Substitutions in a minibinder against a cyanobacterial muramidase

The starting design was a helical minibinder of 72 residues, set against a muramidase from Cyanobacteriota, possibly one domain of the enzyme. Target and binder were modeled together, so every structure and binding outcome here is a prediction rather than a measurement.

Target sequence: MASVPYPAGGQAVGQELIQPEAAQGNARYALSDQRRALLETIRYAEGTWRNGSSDGYRTLYGGSLFQGLARHPEITVRRRYTSAAAGAYQFLPGTWREVAGQLRLRSFEPSNQDQAALHLIERRGALKLFDRQGLNREVVARLAPEWASLPTLRGSSHYGQPVKDYAELERFYGQALRRHALS

Starting binder sequence: DEEIDQMIKNVQKSIDEALEKFKDSGKKVKKLKKLKKKFDKKAKKAEEKGTYLSLDVFRAAYQEIADIALAN

Structure prediction before any mutation:
Amino acid sequence: MASVPYPAGGQAVGQELIQPEAAQGNARYALSDQRRALLETIRYAEGTWRNGSSDGYRTLYGGSLFQGLARHPEITVRRRYTSAAAGAYQFLPGTWREVAGQLRLRSFEPSNQDQAALHLIERRGALKLFDRQGLNREVVARLAPEWASLPTLRGSSHYGQPVKDYAELERFYGQALRRHALS
Amino acid sequence: DEEIDQMIKNVQKSIDEALEKFKDSGKKVKKLKKLKKKFDKKAKKAEEKGTYLSLDVFRAAYQEIADIALAN
């Protein structure tokens, strides 16, 4: 079954908690505080965190912004390297198309990008591990094939690209988790 | 240039390492050989055209290695 018990903390305005979790919108993945902190850690590593700004969701490879969230922009950027990665999780066009099809995502809006990222985390075998253990070196290493800025167990990049070291990611994750727990 | 050539060699090495690691799985070996052929073809086409592979080609290859490794 694709569904998982989704957030216990549904919000009900004016009707207390009688409304069905209509705010759930049939999202496949619940956004626990822990999962939100993980997603923000990936955005940090990919250079799209932008101090929590929603502009991260409109970020091209190389850092420029694109307009509109109806679809993946599929804009190729040429810097030292060439890439069409876009969004908060730097999705490749083909990866986005595949995951959006599987999850029936109809836009590139932030909530859909978050769902797609959680799907990729699950595809790497990291989501259940993360849910049980929190952030650790094994979780990050399982995600390294998906996101170039994440280190392998040996502390390097699959791609020969700069990576954040694990200790830096752990510190950011802890701060992010505390922010969500206190809000 | 030299950095791109090394990135190509790194992918080829990763596929070969996966082939050895999963040598007892005929299904995974078949998929890894198909991946190697596909990647080498893209690298050869880029060389013939005098162009450089995009970063996306390298990312897709590593994602596929990981997919094959996790398959049942």

From the binder's first helix, E3, I4 and M7 gathered around Y81 in a target loop, and E3 also formed a salt bridge with target R80. The binder's third helix ran across the rest of the site. Its L55 lay against target Y61 and Y81, D56 hydrogen-bonded to S83 and the A84 backbone, and R59 reached the backbone of Q90 and E146. Further along, binder Y62 met target H158 and Y159, Q63 hydrogen-bonded to T95 and E146, and D67 paired with the target's helical R123 and R124.

1. The first candidate combined E48K and Q63V and was predicted to bind more tightly than the start. Binder position 48, in the second helix, had no lasting target contact with either side chain. V63 gave up the glutamine's hydrogen bonds but stayed against target E146, while binder A66 lost touch with R124. A compact nonpolar group may suit this spot, although the charge reversal at 48 could also have contributed. This became the working design.

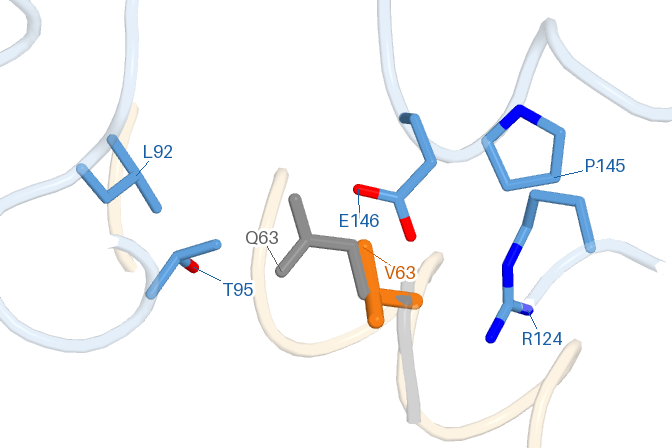
Q63V beside target T95, P145 and E146, with the old side chain in gray, the new one in orange and target residues in blue. These views use one predicted model apiece and draw its polar contacts as dashes; the description keeps to bonds found in a majority of the models.

2. K38R, R59K and Y62R together were expected to give a weaker binder than the working design. Position 38 stayed off the interface, and R62 preserved the tyrosine's contacts with target H158 and Y159. K59 held the target's E146 backbone but lost that of Q90, perhaps because a single amine spans backbone oxygens less readily than arginine's broad guanidinium. The set was dropped.

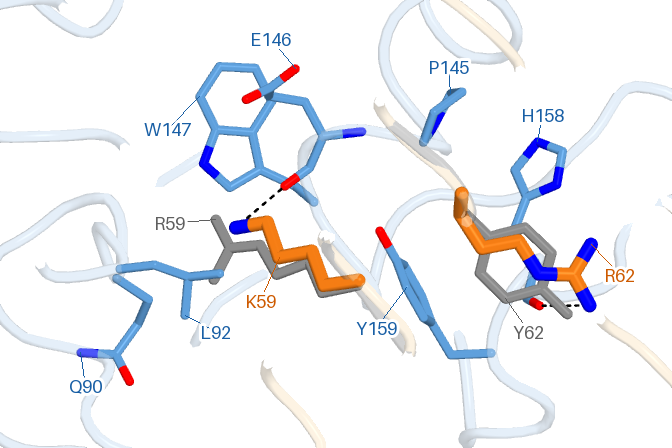
R59K and Y62R with target Q90, E146, H158 and Y159.

3. Pairing E3F with R59K was predicted to destabilize the complex. F3 touched target Y81, G160 and Q161, but could replace neither the glutamate's salt bridge to R80 nor its hydrogen bond to Y81. K59 kept the backbone bonds to Q90 and E146 this time. The lost charge pair was a plausible cost, though it could not be separated from the lysine's effect. Neither was kept.

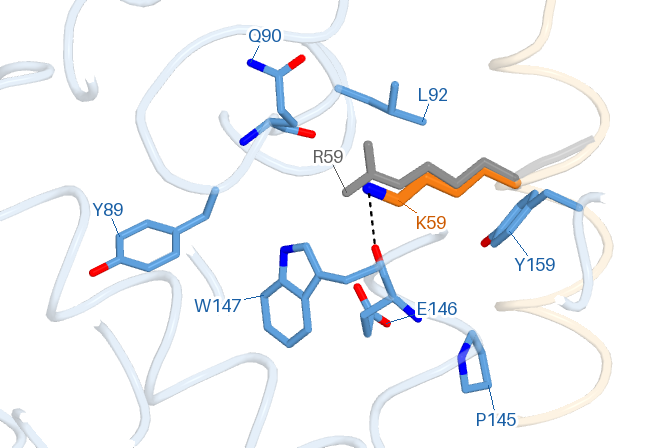
R59K among target Q90, L92, E146 and Y159.

4. With V63L and A66G, the candidate was expected to be a far weaker binder. No reliable bound arrangement emerged, so there were no new contacts to interpret. Binder V63 and A66 had rested on target E146 and P145, respectively. Leucine might have crowded that surface, and glycine might have loosened the third helix. Both were rejected.

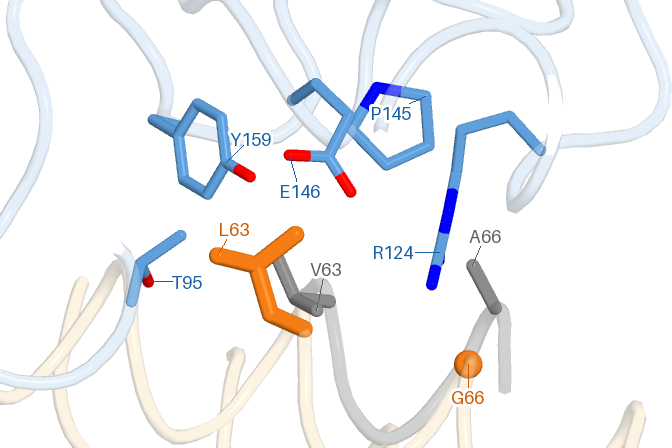
V63L and A66G near target R124, P145 and E146.

5. R59K alone was predicted to bind more weakly. The lysine lay along target L92, E146 and Y159 and bonded to the E146 backbone, but let go of Q90. Positive charge was therefore not enough. Since candidate 3 retained the Q90 bond and also fared worse, arginine's shape and bonding geometry may matter beyond that link. R59 stayed.

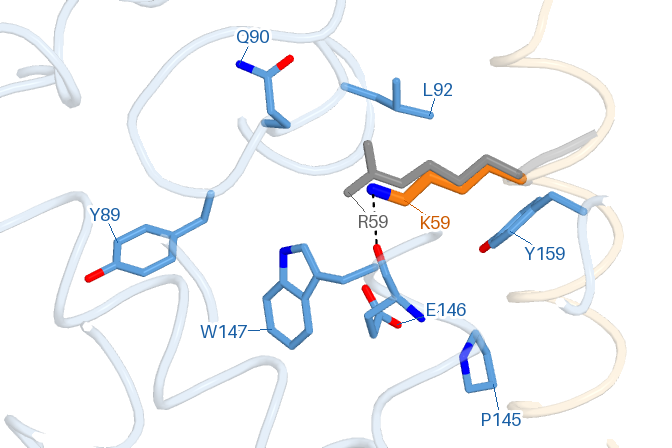
R59K shown with target Y89, Q90, L92 and E146.

6. The single substitution I4N gave what was expected to be a weaker binder. Isoleucine in the first helix had leaned on the ring of target Y81, whereas asparagine found no steady partner. A small polar amide probably made poor cover for an aromatic surface, and it was discarded.

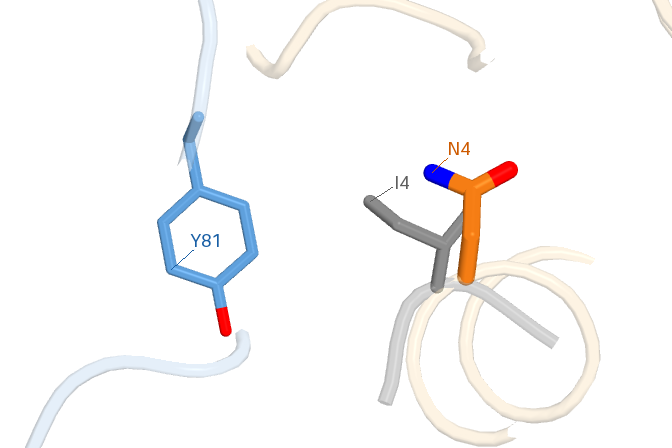
I4N next to target Y81.

7. I4V, S54N and V63K were jointly predicted to weaken binding. The shorter V4 only grazed target Y81. In the loop before the binder's third helix, N54 merely brushed target T82 and S83, where serine had sat against T82. K63 gained a salt bridge to E146 and a hydrogen bond to T95, but either these added little or the looser fit elsewhere outweighed them. The working design stood.

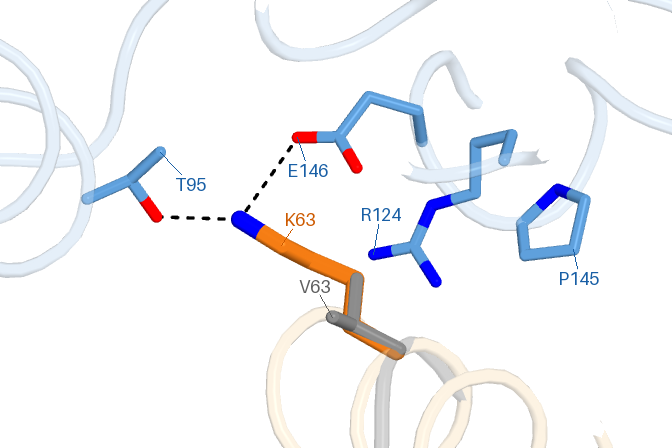
V63K with target T95, R124 and E146.

8. R59K and Y62R, now without K38R, were again predicted to bind more weakly. K59 lacked the bond to target Q90, and binder V63 came away from E146, although R62 added a hydrogen bond to H158. Because R59K was unfavorable by itself, this said little about arginine at 62. The pair was set aside.

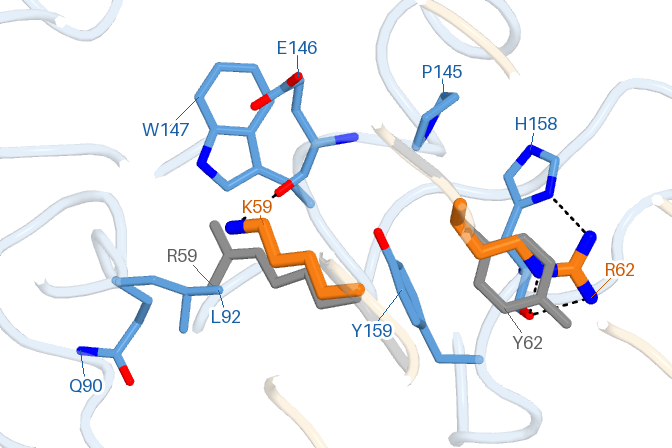
R59K and Y62R alongside target Q90, P145, E146 and H158.

9. I4Y was predicted to stabilize the complex. Tyrosine maintained the contact with target Y81, and binder Y52 joined it there, while R59 lost its bond to the E146 backbone. Read alongside asparagine and valine at this position, the result suggested that Y81 rewards a large side chain able to cover its ring. Y4 entered the working design.

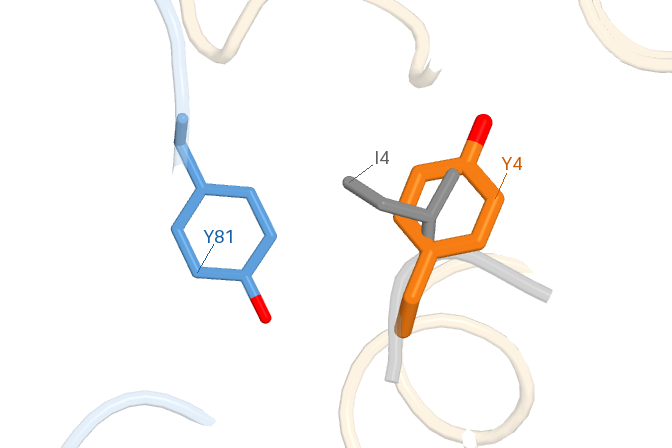
I4Y beside the ring of target Y81.

10. The candidate carrying V11A, A60K and Y62R was expected to be a stronger binder. A11 in the first helix met target Y159, and K60 in the third lay against L92, where neither predecessor had made steady contact. R62 exchanged the tyrosine's bond to the H158 backbone for one to the P145 backbone, and also touched A148. Binder R59 regained the E146 backbone but left Y159, and S54 switched from resting on T82 to bonding with its backbone. The smaller alanine may have let Y159 approach, while the long lysine could offer its nonpolar stem to L92. No substitution could be credited alone, and all three were carried forward.

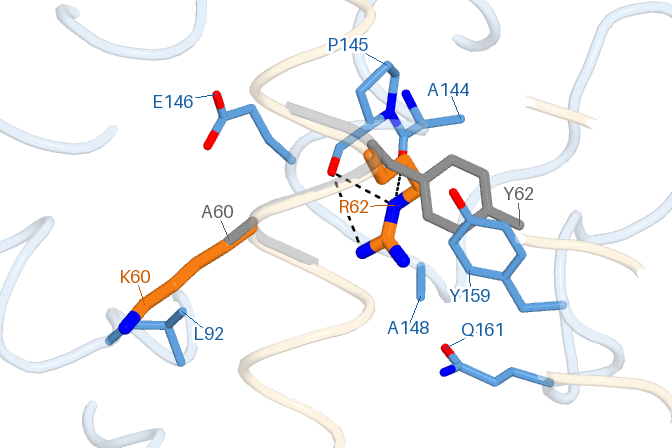
Y62R and A60K among target L92, P145, A148 and Y159.

11. Weaker binding was predicted for N10Y, S54D and F58M. Binder N10 and F58 had both touched target Y159, but Y10 turned to R154 and M58 had no stable contact. D54 stayed beside T82 without the serine's backbone hydrogen bond. Uncovering Y159 was a reasonable explanation, though not an isolated one. None was retained.

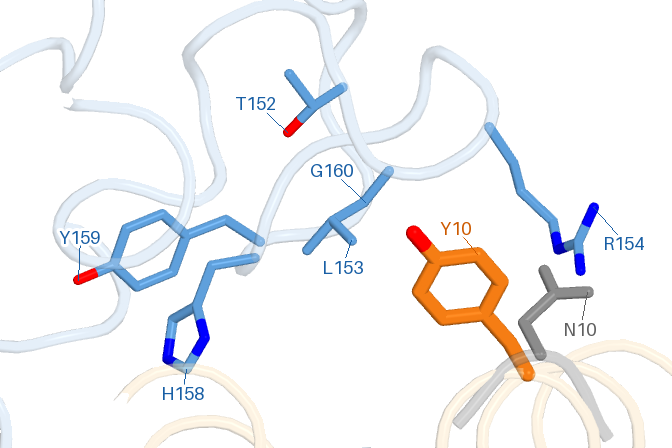
N10Y near target R154, H158 and Y159.

12. V63K with A66Y was predicted to destabilize the complex greatly. K63 again bonded to target T95 and E146, and Y66 added a hydrogen bond to H158 while remaining against P145. However, binder R59 lost the E146 backbone and L70 parted from R124. The bulkier side chains may have shifted the third helix, costing more than the new bonds returned. The working design was unchanged.

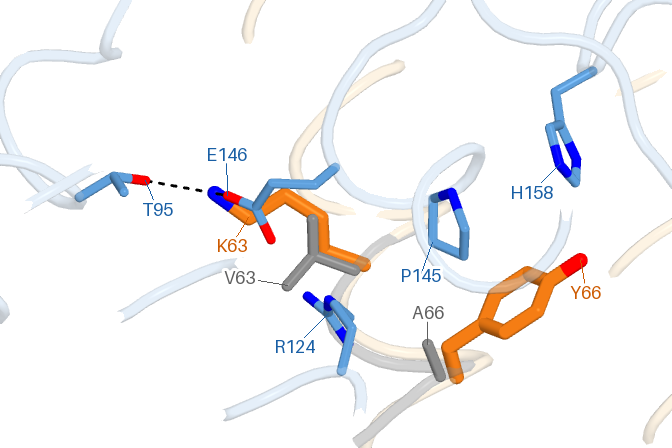
V63K and A66Y with target T95, P145, E146 and H158.

13. M7S and S14E, both in the first helix, were expected to make a much weaker binder. S7 touched target Y159 instead of Y81, and binder E3 and Y4 lost their hold on Y81 too. E14 formed a hydrogen bond to H158, where serine had only skimmed Y159. Removing methionine's nonpolar bulk may have undone the cluster around Y81, or the new bond may have drawn the helix away. Both were dropped.

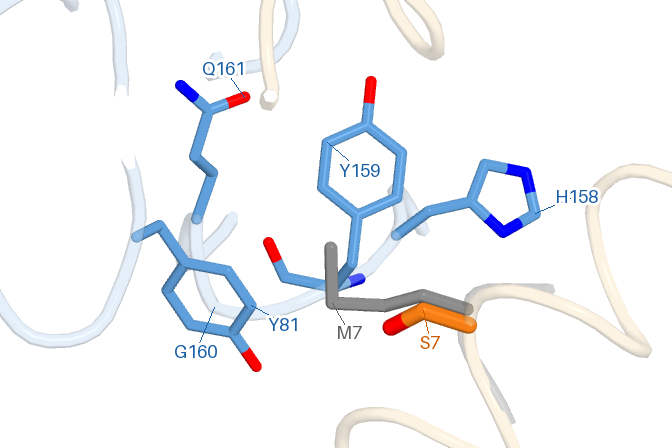
M7S in the vicinity of target Y81, Y159 and Q161.

14. The combination of E3I, R59M and R62M was predicted to bind far more weakly. I3 still touched target R80 and Y81, but without the salt bridge or hydrogen bond. The methionines settled by Y159 and could not reproduce the arginines' bonds to the Q90, E146 and P145 backbone. Binder Y4 and Y52 also left Y81, and S54 lost its T82 bond. Nonpolar contact seemed a poor replacement for these polar anchors, and the set was rejected.

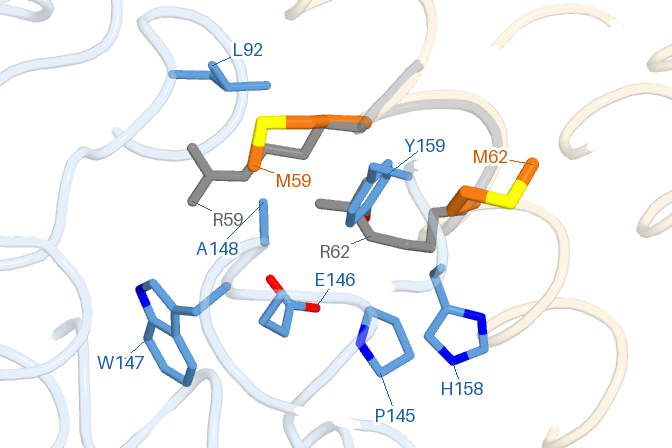
R59M and R62M with target P145, E146, H158 and Y159.

15. F58L was expected to leave binding about the same. Leucine touched target Y159 as phenylalanine had, while binder S54 traded its T82 hydrogen bond for simple contact. An aromatic ring appeared unnecessary here, provided the side chain still met Y159. F58 was kept.

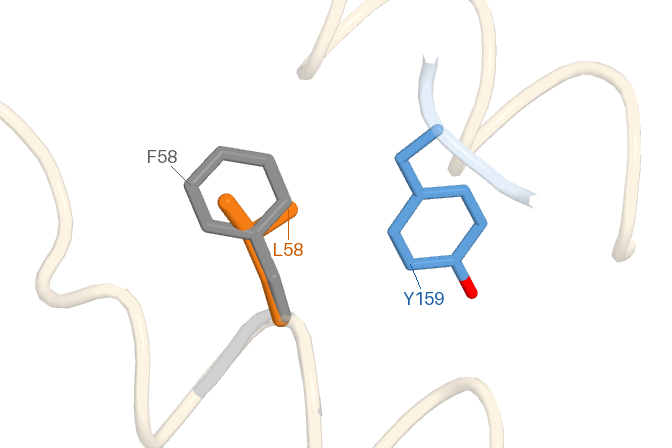
F58L against target Y159.

The best design overall was candidate 10, carrying I4Y, V11A, E48K, A60K, Y62R and Q63V. Its interface was modeled with confidence, and it was predicted to bind far more tightly than the start.

Final binder sequence: DEEYDQMIKNAQKSIDEALEKFKDSGKKVKKLKKLKKKFDKKAKKAEKKGTYLSLDVFRKARVEIADIALAN

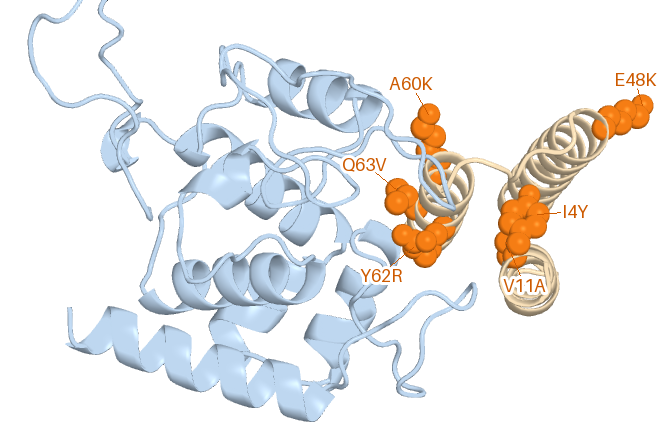
The whole final complex, with the target in pale blue, the binder in pale orange and side chains that differ from the start as orange spheres.

For this target, the predictions favored substantial aromatic or nonpolar side chains around its Y81, notably binder Y4 and M7, with E3 paired to its R80. They favored arginine at binder 59 for the Q90 and E146 backbone, and phenylalanine or leucine at 58 against Y159. A11, K60 and R62 were favored as a group, and V63 together with K48. Binder L55, D56, D67 and L70 also carried the interface but were never varied. The choices to avoid were lysine at 59, asparagine at 4 and, on evidence from combined substitutions only, serine at 7, nonpolar replacements at 3, 59 and 62, and departures from the compact V63 and A66.